Client: What surface does the binder cover on our target, a PITH domain-containing protein from Streptophyta?

Consultant: It lies across several loops, neighboring strand residues and a bit of helix, where acidic side chains mingle with hydrophobic ones. All the structures and binding outcomes here are computed predictions, not measurements.

Client: The target sequence is: MATSAAKGQTDLLDQIDWPSVECLNESSDHPVANALKQGYRDDDGLILESDADEQILLTVPFQQVVKLHSLGLKAPSDSGPKKVKLFTNRTSLGFSEATDGLVPQQEIIFTPEQLDGTPIPLKYVKFQGVRSLTIFVESNQEDEDTTKIQKILLLGSTVETTDMKALKKVDEHQH

The starting design, an 81-residue helical minibinder, is: SMDLDGFEEEILRLMEDFKDDEKGRNYLVFVRVLLQRLRVFLAKADSEEEERKARERFEKIKGHLQYFKEKFQAQREAERQ

In silico complex, binder last:
Amino acid sequence: MATSAAKGQTDLLDQIDWPSVECLNESSDHPVANALKQGYRDDDGLILESDADEQILLTVPFQQVVKLHSLGLKAPSDSGPKKVKLFTNRTSLGFSEATDGLVPQQEIIFTPEQLDGTPIPLKYVKFQGVRSLTIFVESNQEDEDTTKIQKILLLGSTVETTDMKALKKVDEHQH
Amino acid sequence: SMDLDGFEEEILRLMEDFKDDEKGRNYLVFVRVLLQRLRVFLAKADSEEEERKARERFEKIKGHLQYFKEKFQAQREAERQ
């Protein structure tokens, strides 16, 4: 039986362009694959942890344009993310732009209760054509030295599966 | 003591060398931001514990520059051979 995610929103895990995923300030012992990659992210003992301080800059490119519906984070209530900024469709985005240089498509202030993996709906119009998502974790819940994330969940749909009749072949005309 | 100025000068030289590699340059900017945050932390440090944490953070920041060298600098050299 299909879940609600299967009918209109699905886990975008299969759409991630893994060779192109980048995560700044990850610990080498606790890299982003632990929280994001299939098979790893369902083990709460495998975590993404920041290294030199609390901030993390993660860029998740997709294999095709997606509609991103919601973001879920599973993380400890003390060291999990608090202030998170979301940027879309940046081919290269560094810490300077994420901190002050660009206006994010959305900013989320997570509560400890929201760090149980429950998806947070994103702003509808801002995430309808996403080729890549940049997740900037700016702070954590209790000002811990490092930030820890157990699971990152991205729910949405592909543009091709939403409405074939309404979709124009714009991407087919690009090289 | 920690040679933050010498470390930053190395970052800046690498940023010039990698100015045409936007991902490499952005990684170096990231390392420089970590260094700037460490400078602020050190300016406020008023205990032996805080100084110890600062030294630990500097070691981690040096590790990120080493990662840059292994990922970007060495790979660029290997591709040319």

Would L34Y make the binder better?

Consultant: Probably not; it looks far worse. The binder's Leu34, on helix 2, rests against the target's Ala52. Tyrosine keeps that contact and adds hydrogen bonds to the target's Asn25 and Asp53. However, the binder's Val33, Arg37 and Lys60 lose their contacts with the target's Phe95, Gln55 and Ala52, respectively. The bulky ring may make room for itself at its neighbors' expense.

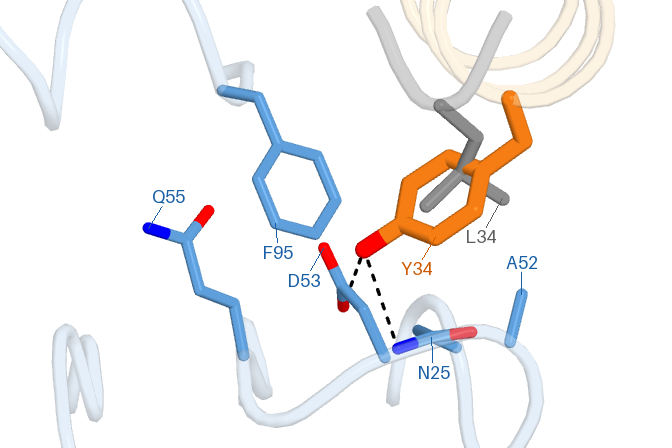
L34Y beside the target's Asn25, Ala52 and Asp53, with the old side chain gray, the new one orange and target residues blue. Dashes in these pictures mark polar contacts in a single prediction; only those that persist from model to model count as bonds in the text.

Client: Does the F30L, K60W variant bind more tightly than the incumbent, our current best design?

Consultant: No; predicted binding is much weaker, with no reliable placement on the target. The binder's Phe30, on helix 2, normally meets the target's Leu24, Asn25 and Phe95, while Lys60, on helix 3, lies against the target's Asp51 and Ala52. Leucine offers less hydrophobic surface, and tryptophan puts a large neutral ring beside an acid. Either could be responsible.

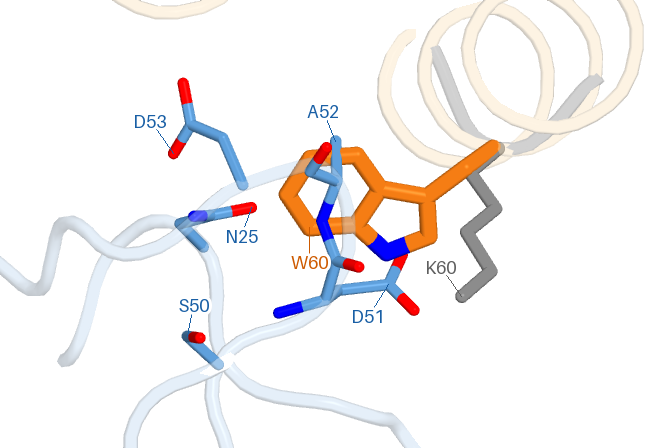
K60W, overlaid on the earlier design's pose, near the target's Asp51, Ala52 and Asp53.

Client: Would swapping the incumbent for the F30T, R57I, H64Y variant improve our hit?

Consultant: No, the prediction is a major setback, with no dependable binding mode. Threonine is a small substitute for the binder's Phe30 ring. On helix 3, His64 had hydrogen-bonded to the target's Asp51 and touched Asn25, a fit the longer tyrosine may not reproduce. The binder's Arg57 only grazed the target's Ala52 and Asp53. The three effects can't be separated.

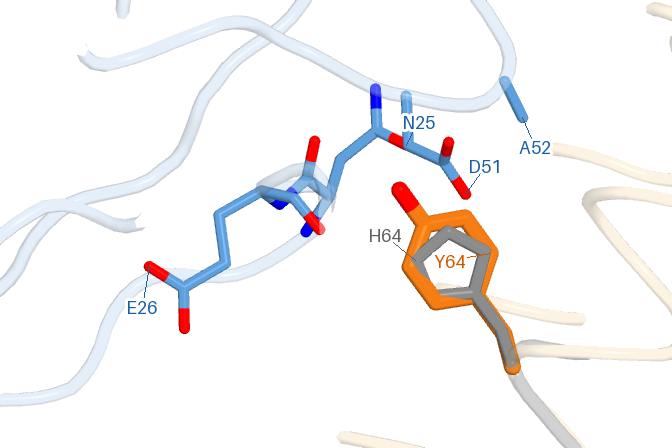
H64Y, overlaid on the earlier design's pose, near the target's Asn25, Glu26 and Asp51.

Client: Is the L34M, R37F, K53R variant worse at binding than the incumbent?

Consultant: Yes, it is predicted to be far worse, and where it would sit is unclear. The binder's Arg37, on helix 2, forms salt bridges with the target's Asp53 and Glu54, which phenylalanine cannot do. That makes it a plausible culprit, but the variant also alters the binder's Leu34, next to the target's Ala52, and its Lys53, paired with the target's Asp145.

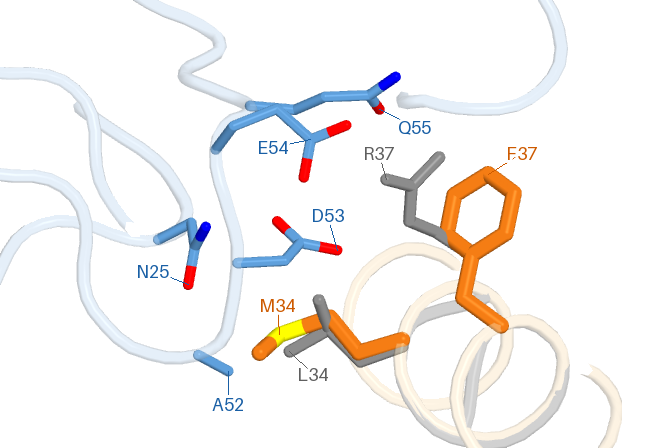
R37F and L34M, overlaid on the earlier design's pose, near the target's Ala52, Asp53, Glu54 and Gln55.

Client: How does S1G with Y67I look for binding?

Consultant: Promising: predicted binding improves, and this variant becomes the incumbent. Position 1 is the binder's N-terminus and position 67 is on helix 3. Neither touches the target consistently, before or after, so the contacts don't explain the gain.

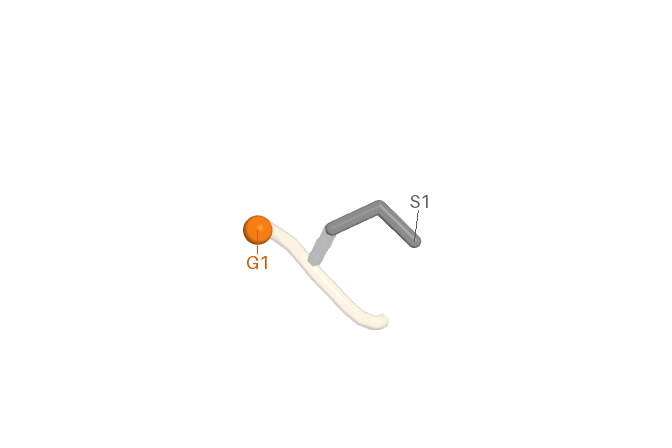
S1G, with no target residue near enough to be drawn.

Client: Would K60I make the binder better?

Consultant: Probably not; it looks much worse. Isoleucine touches the target's Asp51 and Ala52, just as lysine does. Elsewhere, the binder's Lys23 gains a salt bridge to the target's Glu22, while its Lys53 loses touch with the target's Asp145. Those changes hardly account for so large a drop. My inference is that this acidic loop prefers a flexible, positively charged neighbor to a neutral one.

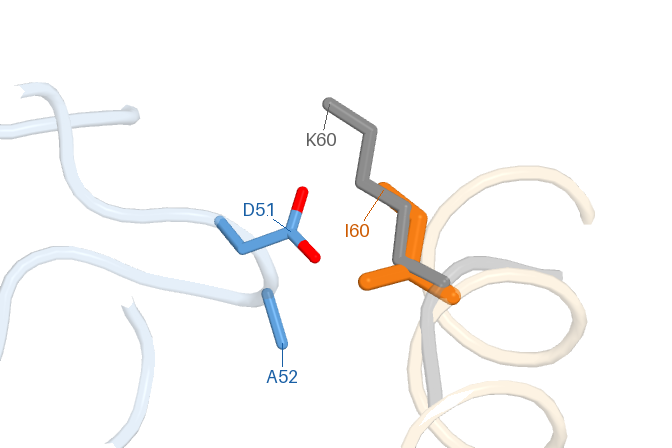
K60I beside the target's Asp51 and Ala52.

Client: Does the N26Y variant bind the target more tightly than the incumbent?

Consultant: Yes, it is predicted to bind more tightly, and it takes over as incumbent. The binder's Asn26, on helix 2, offers a hydrogen bond to the target's Ser92. Tyrosine instead lies against the target's Leu24, Ser92 and Leu93 and hydrogen-bonds to the Leu93 backbone. A ring with a polar tip seems well suited to a spot where leucine side chains adjoin exposed backbone.

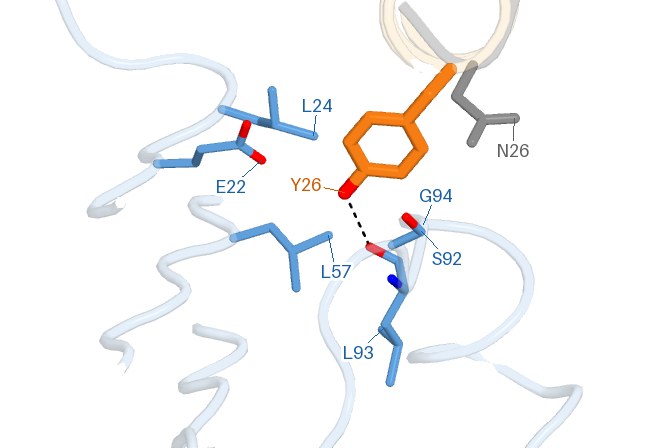
N26Y among the target's Leu24, Ser92, Leu93 and Gly94.

Client: Would swapping the incumbent for the F30L, L34A, R57K variant improve our hit?

Consultant: No, a large setback is expected, and no convincing bound arrangement emerges. Two hydrophobic binder residues shrink together: Phe30, facing the target's Leu24, Asn25 and Phe95, and Leu34, facing Ala52. That could hollow out the middle of the interface, though replacing the binder's Arg57, which touches the target's Asp53, may also contribute.

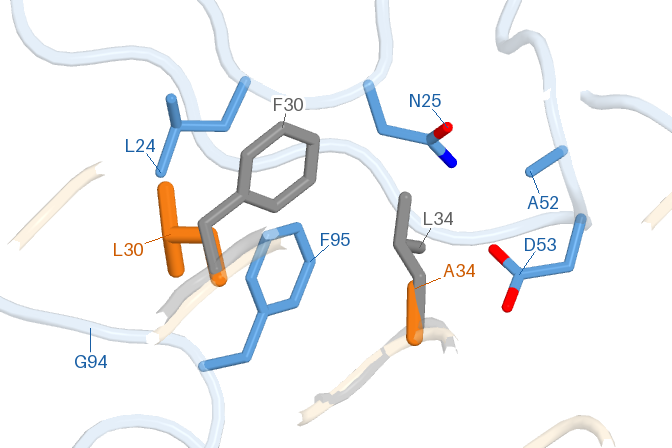
F30L and L34A, overlaid on the earlier design's pose, near the target's Leu24, Asn25, Ala52 and Phe95.

Client: Is the Q73E variant worse at binding than the incumbent?

Consultant: No, they're predicted to be comparable. Position 73, on the binder's helix 3, has no lasting contact with the target as glutamine or glutamate, so the added charge presumably has little to act on. The incumbent stays.

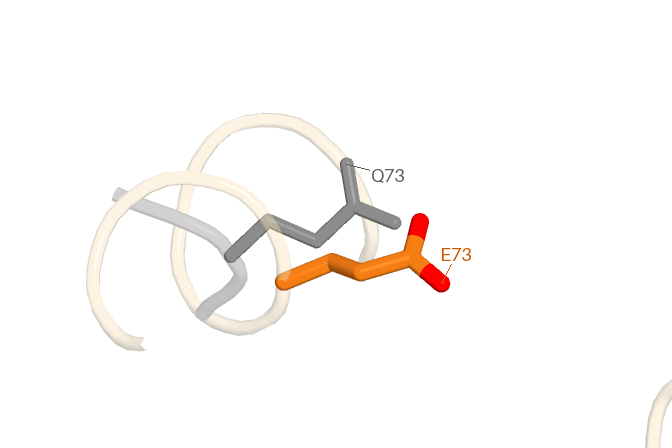
Q73E, with no target residue within drawing range.

Client: How does G24A look for binding?

Consultant: Unremarkable, with predicted binding about the same. Alanine generally suits a helix better than glycine, but at this position on the binder's helix 2 neither engages the target steadily. The substitution isn't kept.

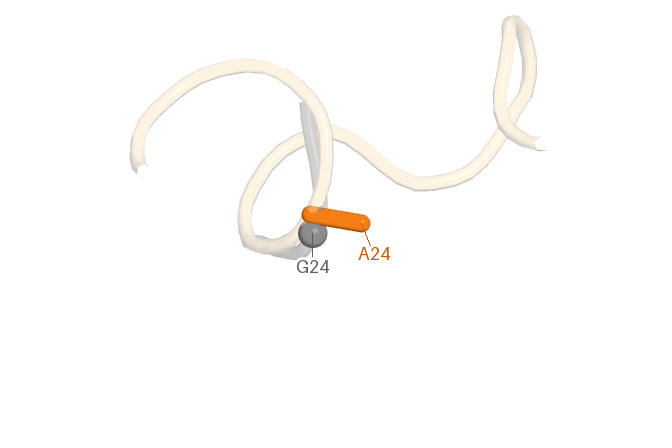
G24A, with no target residue close enough to show.

Client: Would Y26F, L34I and R37Q together make the binder better?

Consultant: Probably not; the variant looks far worse, and the binder shifts on the target. Lacking the hydroxyl, the binder's Phe26 loses the hydrogen bond to the target's Leu93 backbone and sits against Leu57, Leu93 and Thr134. The binder's Ile34 leaves Ala52 and only brushes the target's Asp53 and Gln55. Its Gln37 hydrogen-bonds to the target's Glu54 and Gln55 but cannot keep the Asp53 salt bridge.

In the shifted position, the binder's Phe30 trades the target's Phe95 for Leu57, its Val29 picks up Phe95, and its Lys53 parts from Asp145. Losing two polar anchors may let the helix slide, but no single substitution can be blamed.

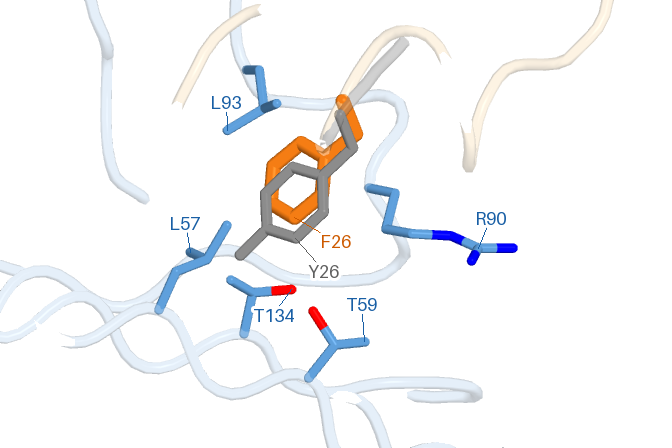
Y26F, with the old binder overlaid on the new pose, near the target's Leu57, Leu93 and Thr134.

Client: Does the R37Y, K53R, K60T variant bind more tightly than the incumbent?

Consultant: No; binding is predicted to be much weaker, with no trustworthy pose. In the incumbent, the binder's Arg37, Lys53 and Lys60 form salt bridges with the target's Asp53, Asp145 and Asp51, respectively. Only position 53 stays positive here, so I suspect the acidic surface is left short of partners.

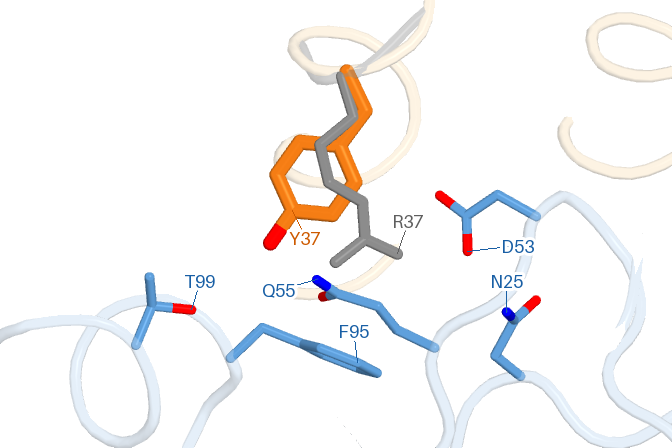
R37Y, overlaid on the earlier design's pose, near the target's Asp53, Gln55 and Phe95.

Client: Would swapping the incumbent for the Y26K, E51Q variant improve our hit?

Consultant: No, it's a predicted setback. The binder's Lys26 keeps the contacts with the target's Ser92 and Leu93, including the backbone hydrogen bond, and adds a salt bridge to Glu22. But it gives up the target's Leu24, and the binder's Arg37 loses contact with the target's Phe95. The ring's broad surface may be worth more than the new charge pair. Position 51, on the binder's helix 3, stays off the interface, though an indirect effect is possible.

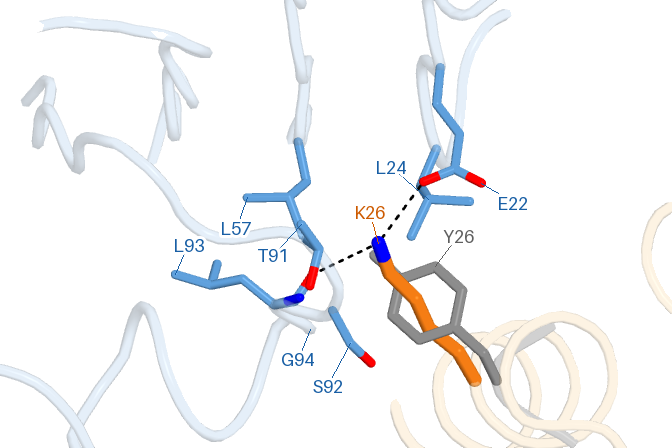
Y26K among the target's Glu22, Leu24, Ser92 and Leu93.

Client: Is the V33E, L34K, E50L variant worse at binding than the incumbent?

Consultant: No, it's predicted to be better, and it becomes the incumbent. On helix 2, the binder's Val33 simply touched the target's Phe95. Glutamate keeps that contact, reaches Gly94, and hydrogen-bonds to the backbone of Phe95 and Ser96 and to the Ser96 side chain. Those target residues lie in a helix, and backbone NH groups at a helix's start make good partners for a carboxylate.

The binder's Lys34 gives up the target's Ala52 for a salt bridge to Asp53, a hydrogen bond to Gln55 and contact with Phe95. The binder's Arg37 cedes its Gln55 hydrogen bond and Phe95 contact but gains a salt bridge to the target's Glu54. Position 50, on helix 3, makes no regular contact either way. The new polar network is a likely explanation, but the credit belongs to the set.

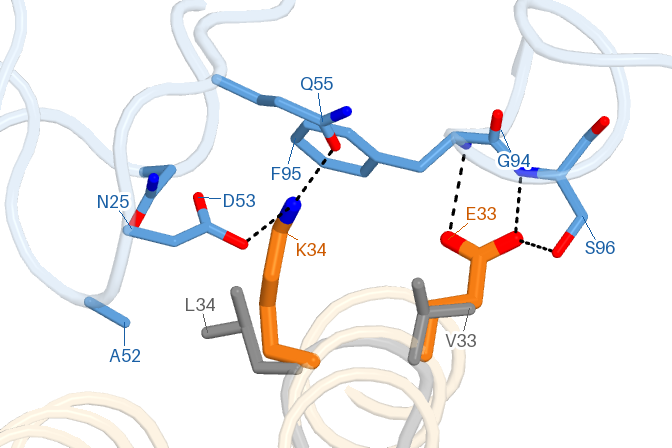
L34K and V33E beside the target's Asp53, Gln55, Gly94, Phe95 and Ser96.

Client: How does F30Y with K34L and R57K look for binding?

Consultant: Poor; predicted binding deteriorates. The binder's Tyr30 keeps the phenylalanine's contacts and adds a hydrogen bond to the target's Asn25 backbone, while Lys57 makes one to the target's Ala52 backbone, where arginine was only marginally involved. However, the binder's Leu34 settles against Asn25 and Ala52, giving up lysine's links to the target's Asp53, Gln55 and Phe95.

The binder's Arg37 and Lys60 also lose their salt bridges to the target's Glu54 and Asp51, gaining hydrogen bonds to Gln55 and the Asp51 backbone instead. Hydrogen bonds seem not to make up for the lost charge pairs, though the substitutions aren't separable.

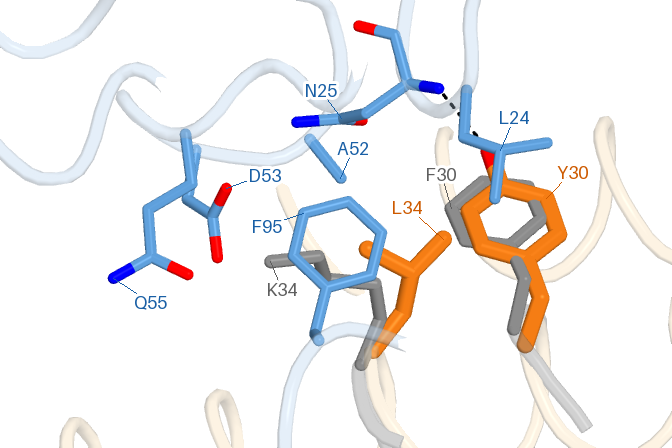
F30Y and K34L near the target's Leu24, Asn25, Ala52, Asp53 and Phe95.

Client: Which design comes out best overall?

Consultant: The one carrying S1G, N26Y, V33E, L34K, E50L and Y67I. It is predicted to bind far better than the start, with a confidently modelled interface.

Its sequence is: GMDLDGFEEEILRLMEDFKDDEKGRYYLVFVREKLQRLRVFLAKADSEELERKARERFEKIKGHLQIFKEKFQAQREAERQ

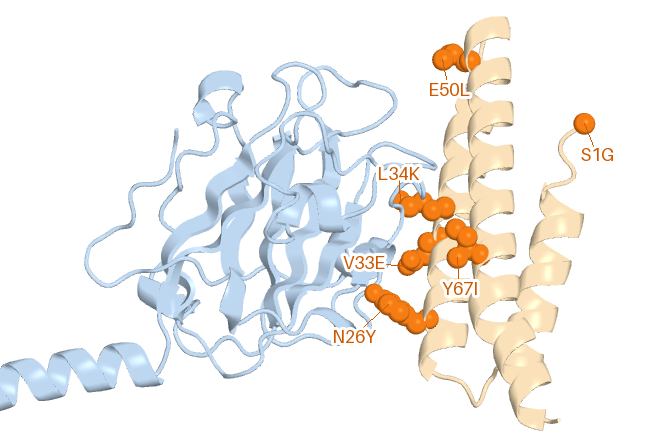
The final complex, with the target pale blue, the binder pale orange and side chains that differ from the start as orange spheres.

Client: So what does this target want from a binder?

Consultant: The predictions favor aromatic side chains on helix 2 over the target's Leu24, Leu93 and Phe95. That means the binder's Tyr26, with its backbone hydrogen bond, and Phe30, alongside Tyr27, which is never varied. They also favor the binder's Glu33 and Lys34 in combination, the acid facing the target's Phe95 and Ser96 backbone and the base facing Asp53.

The target's acids appear to want positive or hydrogen-bonding partners: the binder's Arg37 for Asp53 and Glu54, Lys53 for Asp145, and Lys60 and His64 for Asp51. The clearest things to avoid are tyrosine at binder position 34 and isoleucine at 60, each much worse alone in the predictions. Shrinking the binder's Phe30 or neutralizing its Arg37 also looks risky, although those changes only appear alongside others. The predictions favor new contacts that leave the aromatic center and its surrounding charge pairs intact.